The target was the TVG0793261 protein of Thermoplasma volcanium: MLRKRYIVVYSETPELLSDALFRKFRCKTKFRKENFIIVLASQFNKDKVINYINSEIIGSRTLVTSGTMRKCKAYINDIIGEDETDFEKRSREIEIRNTNQKR

The starting binder was a nanobody, numbered sequentially rather than by an antibody scheme: QVQLQESGGGLVQAGGSLRLSCTASGRTSSIRIMGWFRQAPGKDREFVAAILWKVGITDNAGSVKGRFTISRDNAKNTVYLQMNSLKPEDTAVYYCAAGLRYSRLRYFPGDYWGQGTQVTVSS

The site combined the target's helical Asp78, Ile79 and Ile80 and the loop after them with strand residues Tyr10, Phe36 and Arg61 and loop residues Glu34 and Asn35. The nanobody reached it through all three binding loops, CDR1 to CDR3. All structures and binding outcomes here were computed, and none came from an assay. Each round modified the incumbent, the best design up to that point.

## Round 1

Arginine went in place of CDR3's Gly99, which had no lasting target contact. The variant ranked higher and became the incumbent. Arg99 made no lasting contact either, but the binder's Arg101 gained a salt bridge to target Glu34, and its Lys54 packed against target Ile79. Replacing flexible glycine may have steadied CDR3.

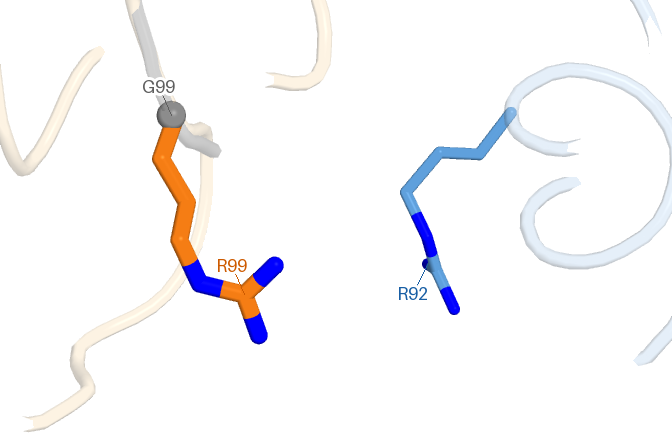
Arginine in place of Gly99 near target Arg92, with the old binder overlaid on the new pose (old side chain gray, new orange, target blue). In every panel, a dashed line is a polar contact in that particular model; the text goes by what most predictions agree on, which may be fewer bonds.

## Round 2

CDR3 received asparagine in place of Tyr107 and proline in place of Gly110, neither previously in steady contact. The design ranked far lower. No reliable pose emerged; proline's restricted backbone might have distorted the loop, though the substitutions were not separated.

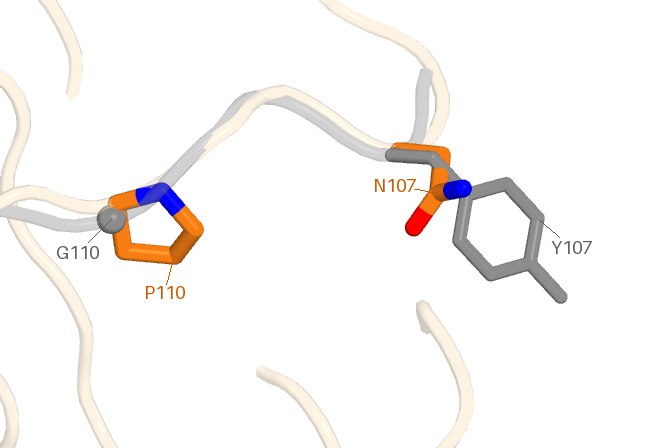
Asparagine at 107 and proline at 110, overlaid on the earlier pose.

## Round 3

Isoleucine went in place of both Val55 and Tyr112. In CDR2, Val55 had packed against target Leu63 and Ile79 and made a backbone hydrogen bond to Arg61; CDR3's Tyr112 had no steady contact. The pair was predicted to impair binding severely. Ile55 added target Phe36 but lost the hydrogen bond, the pose moved, and the binder's Arg32 lost contacts with target Asp78, Ile80 and Gly81. The extra bulk at 55 may have displaced the nanobody.

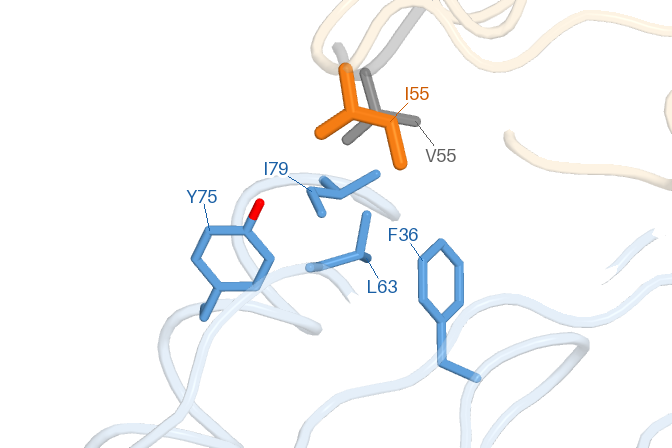
Isoleucine in place of Val55, with target Phe36, Leu63, Tyr75 and Ile79.

## Round 4

Valine went in place of CDR1's Ile33 and glycine in place of CDR3's Arg104, both without steady contacts. The result, more likely to bind by the model, became the incumbent. Neither new residue engaged the target, but the binder's Leu52 now met target Phe36, and its Arg101 met Glu82. The smaller residues perhaps let the loops settle.

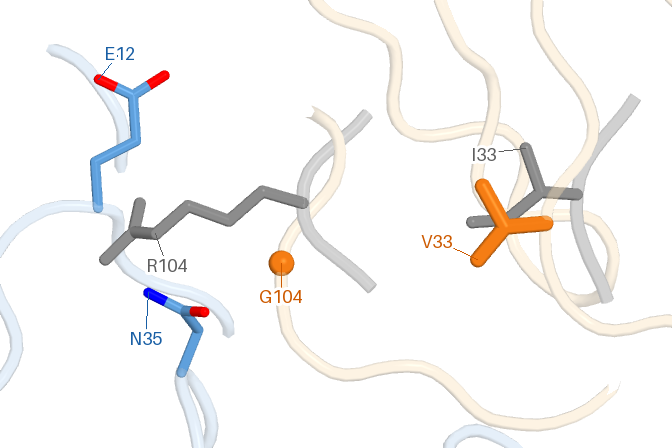
Valine at 33 and glycine at 104, with target Glu12 and Asn35.

## Round 5

CDR3 took tyrosine in place of Leu100, which grazed target Ile80, Gly81 and Glu82, and isoleucine in place of Leu105, which grazed target Tyr10. This ranked lower. Tyr100 packed against target Glu84, the binder's Arg27 reached target Phe87, and Ile105 still brushed Tyr10. These contacts did not explain the decline.

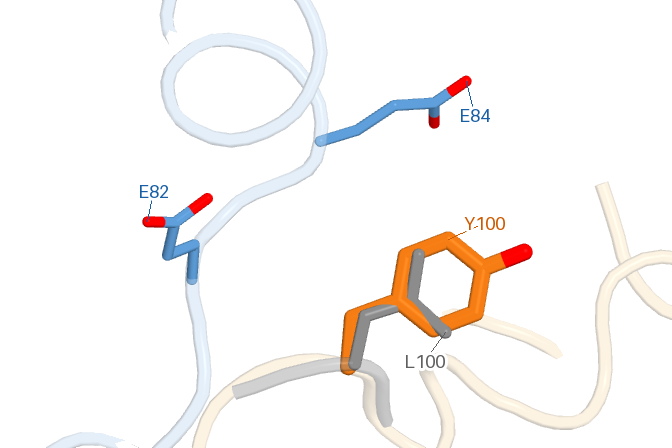
Tyrosine in place of Leu100, with target Glu82 and Glu84.

## Round 6

Asparagine went in place of the lightly touching Leu100, and histidine in place of Tyr102. This CDR3 tyrosine had packed against target Glu34, Asn35, Phe36 and Ile80, hydrogen bonding to Asn35 and, backbone to backbone, to Ile80. The combination was computed to be strongly unfavorable. Asn100 stayed peripheral. His102 kept the backbone bond and hydrogen bonded to Glu34, but lost the Asn35 bond and the Phe36 and Ile80 packing. Its smaller, more polar ring probably suited those hydrophobic neighbors poorly.

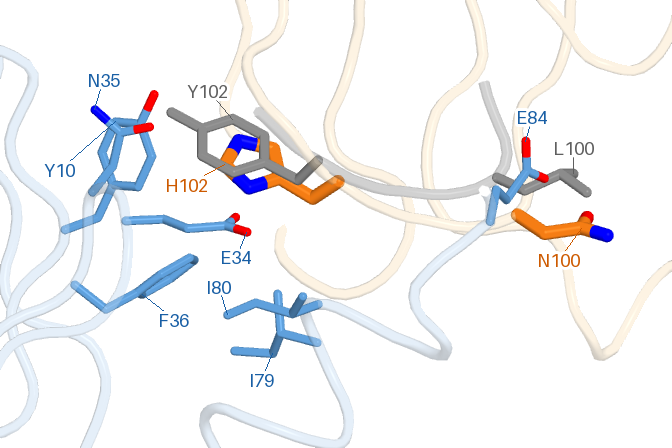
Asparagine at 100 and histidine at 102, with target residues including Glu34, Asn35, Phe36 and Ile80.

## Round 7

Isoleucine alone went in place of Tyr102, the residue spanning target Glu34 to Phe36 and Ile80. By the model, binding became far less likely. No dependable pose was found. Hydrophobicity alone apparently could not replace a flat ring with a hydrogen-bonding hydroxyl.

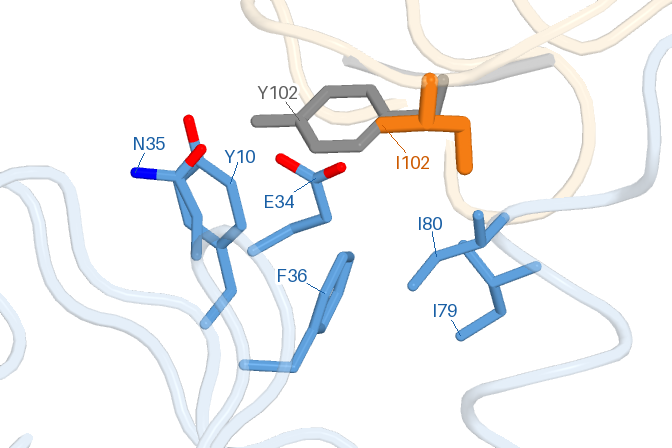
Isoleucine in place of Tyr102, overlaid on the earlier pose near target Asn35, Phe36 and Ile80.

## Round 8

Asparagine went in place of both Tyr102 and Arg101. The arginine had paired with target Glu34, lain near the like-charged Lys33, and packed along Ile80 to Glu82. The variant ranked far lower and could not be placed with confidence. Losing the tyrosine may have sufficed, leaving the arginine's share unknown.

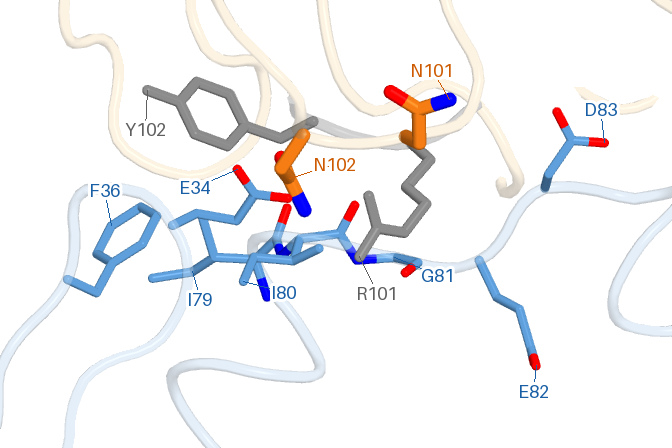
Asparagines at 101 and 102, overlaid on the earlier pose near target Glu34, Phe36 and Ile79 to Asp83.

## Round 9

Glutamine went in place of CDR1's Arg27, then salt-bridged to target Glu84, and serine in place of Leu100, which skimmed target Ile80 to Glu82. The ranking was essentially unchanged, and the incumbent stayed. The salt bridge vanished, and Ser100 only brushed Ile80 and Gly81. Tolerance of a small polar residue here pointed toward histidine as the main problem in round 6.

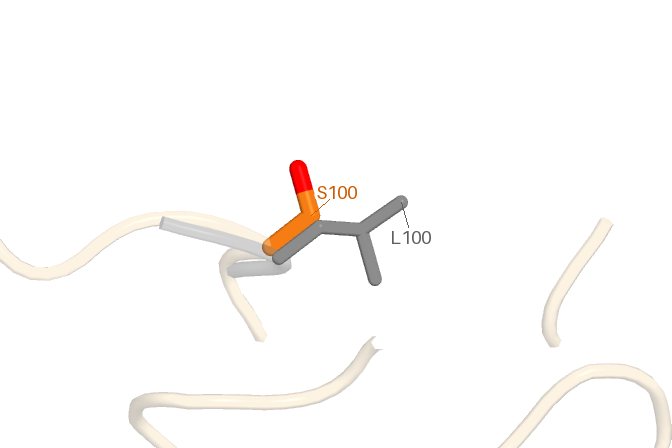
Serine in place of Leu100, with the old binder overlaid on the new pose.

## Round 10

Valine went in place of Leu105, which lightly touched target Tyr10. The substitution was predicted to impair binding. Val105 kept that faint contact, so the interface offered no explanation. Valine, like round 5's isoleucine, branches next to the backbone, which might have disturbed CDR3.

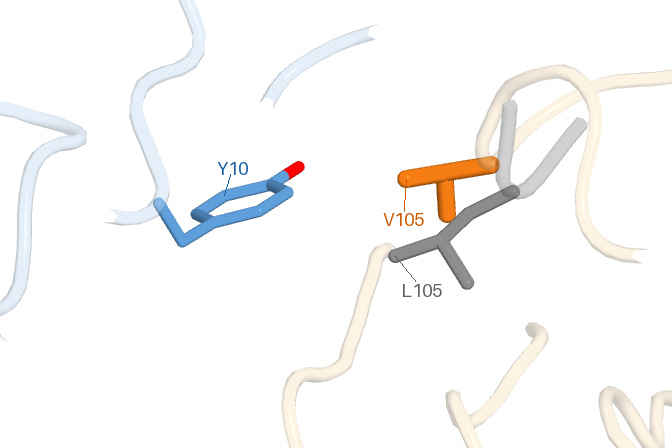
Valine in place of Leu105, beside target Tyr10.

## Round 11

Arginine went in place of Tyr112, which by now grazed target Glu84. The change was computed to be neutral and was not kept. Arg112 formed no lasting contact despite the nearby acid. This position's tolerance made Ile55 the likelier cause in round 3.

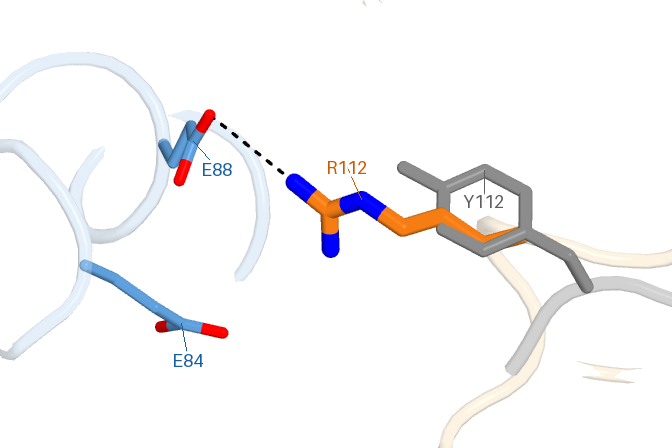
Arginine in place of Tyr112, with target Glu84 and Glu88.

## Round 12

Leucine went in place of CDR2's Trp53 and asparagine in place of CDR3's Tyr107; neither ring had held a target contact. The pair was predicted to improve binding and entered the incumbent. Neither replacement made steady contact, and the binder's Leu52 lost target Phe36, leaving the gain unexplained. Acceptance of Asn107 cast further suspicion on round 2's proline.

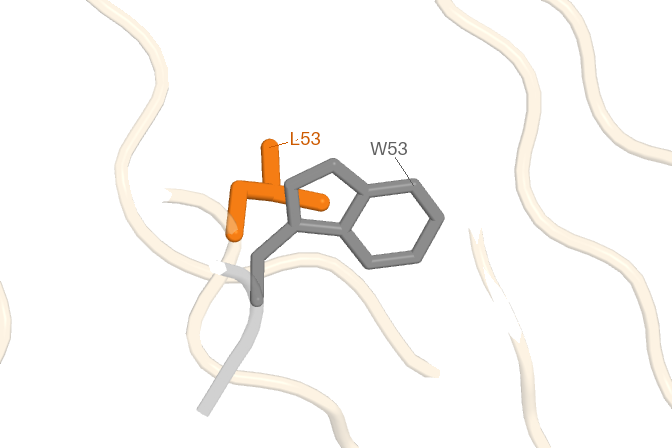
Leucine in place of Trp53, with no target residue close enough to draw.

## Round 13

Phenylalanine went in place of CDR2's Leu52, which rested against target Ile79. The design ranked far lower. Phe52 added target Phe36, and the binder's Arg32 gained a hydrogen bond to Ile79's backbone. However, Arg32 lost its salt bridge to target Asp78, and the binder's Val55 left Ile79. The ring probably crowded a closely fitted patch.

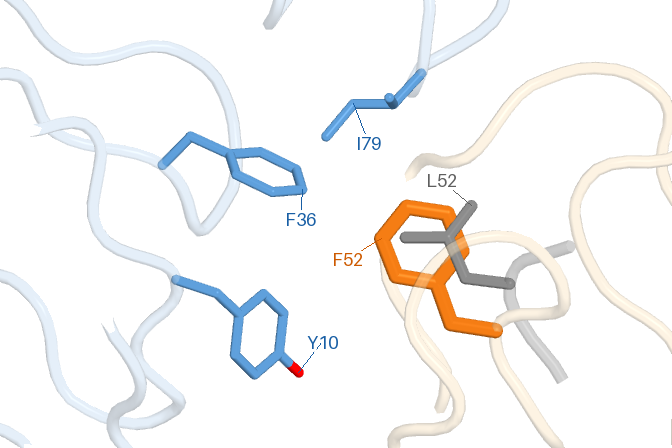
Phenylalanine in place of Leu52, with target Tyr10, Phe36 and Ile79.

## Round 14

Aspartate went in place of CDR2's Lys54, which paired with target Asp78 and packed against Ile79, and lysine in place of CDR3's Ser103, which grazed target Glu34. The variant was less likely to bind, by the model. Lys103 still only grazed Glu34, while Asp54 faced Asp78 and the binder's Arg32 lost its salt bridge there. Repulsion between the aspartates was the plausible cause.

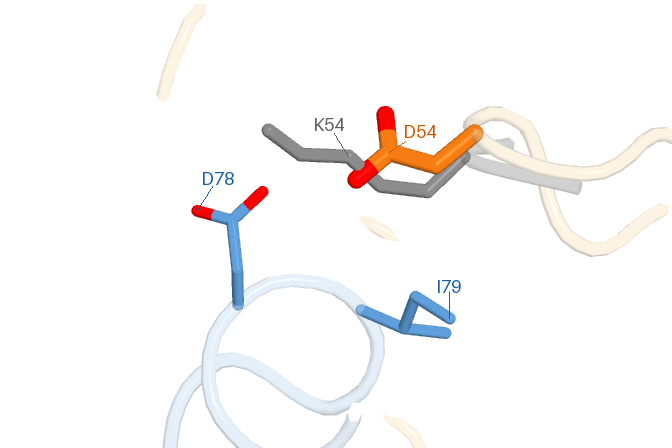
Aspartate in place of Lys54, with target Asp78 and Ile79.

## Round 15

Tyrosine went in place of CDR1's Ser30, which lacked steady contacts, and glutamate in place of Arg101, which paired with target Glu34 and packed against Ile80, Glu82 and Asp83. Together they were computed to be unfavorable. The pose shifted: Tyr30 met target Glu84 and Arg92, while Glu101 paired with target Lys89 near the like-charged Glu93. The acidic surroundings of the original position may have repelled glutamate.

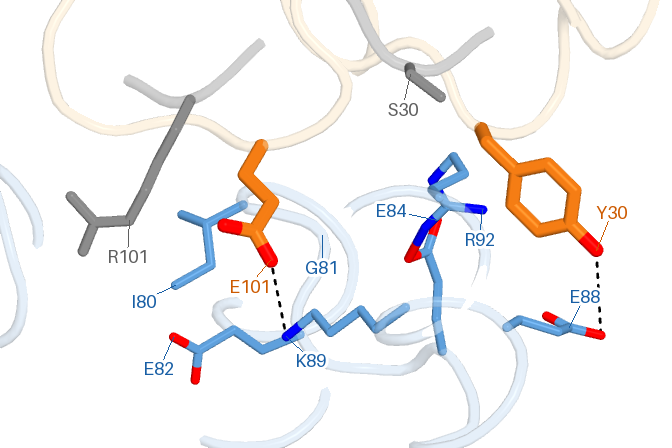
Tyrosine at 30 and glutamate at 101, with target residues including Glu82, Glu84, Lys89 and Arg92.

## Round 16

Glycine went in place of Arg27, which no longer had a steady contact. The variant ranked level with the incumbent and was not adopted. Gly27 also stayed clear of the target, so this side chain appeared dispensable.

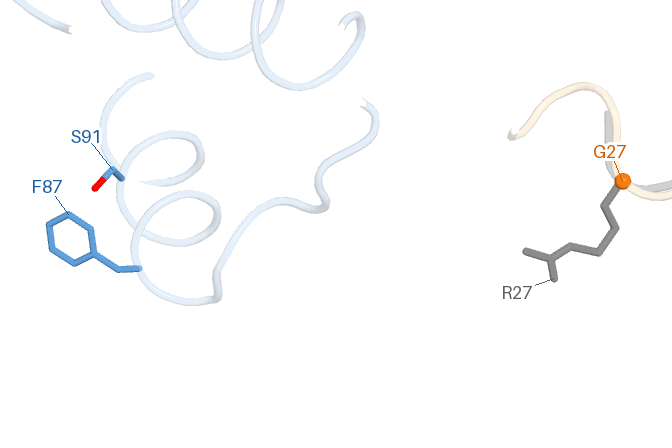
Glycine in place of Arg27, with target Phe87 and Ser91.

## The final design

The best design, from round 12, carried Val33, Leu53, Arg99, Gly104 and Asn107: QVQLQESGGGLVQAGGSLRLSCTASGRTSSIRVMGWFRQAPGKDREFVAAILLKVGITDNAGSVKGRFTISRDNAKNTVYLQMNSLKPEDTAVYYCAARLRYSGLRNFPGDYWGQGTQVTVSS

It ranked far higher than the start, with a confidently predicted interface. None of the retained substitutions made steady target contact, which suggested indirect effects on the loops.

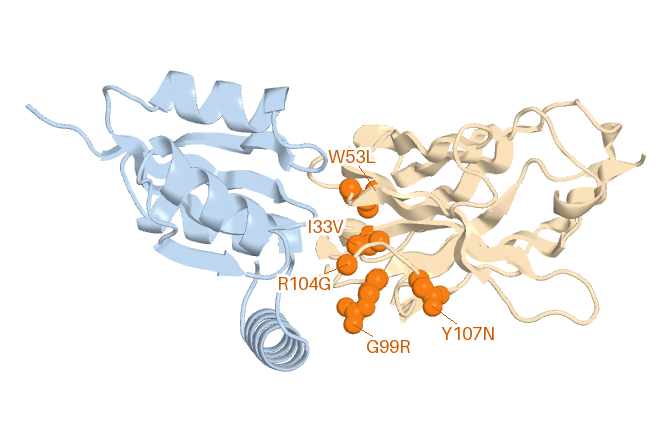
The final complex, with the target pale blue, the binder pale orange and substituted side chains as orange spheres.

The predictions favored, above all, tyrosine at binder position 102, packed against target Phe36 and Ile80 and hydrogen bonded to Asn35. They favored positive side chains facing the target's acids: Arg32 and Lys54 at Asp78, and Arg101 at Glu34. Around target Ile79 they preferred the modest aliphatic bulk of binder Leu52 and Val55, with Val55's backbone bonded to target Arg61. Binder Ile57 covered target Tyr10 but was never varied, and leucine was preferred to valine at 105.

Binder positions 27 and 112 appeared forgiving. The substitutions to avoid, by these predictions, were replacements for Tyr102, a bulky ring at 52 and, less certainly because they came paired, isoleucine at 55, acids at 54 or 101, and proline at 110.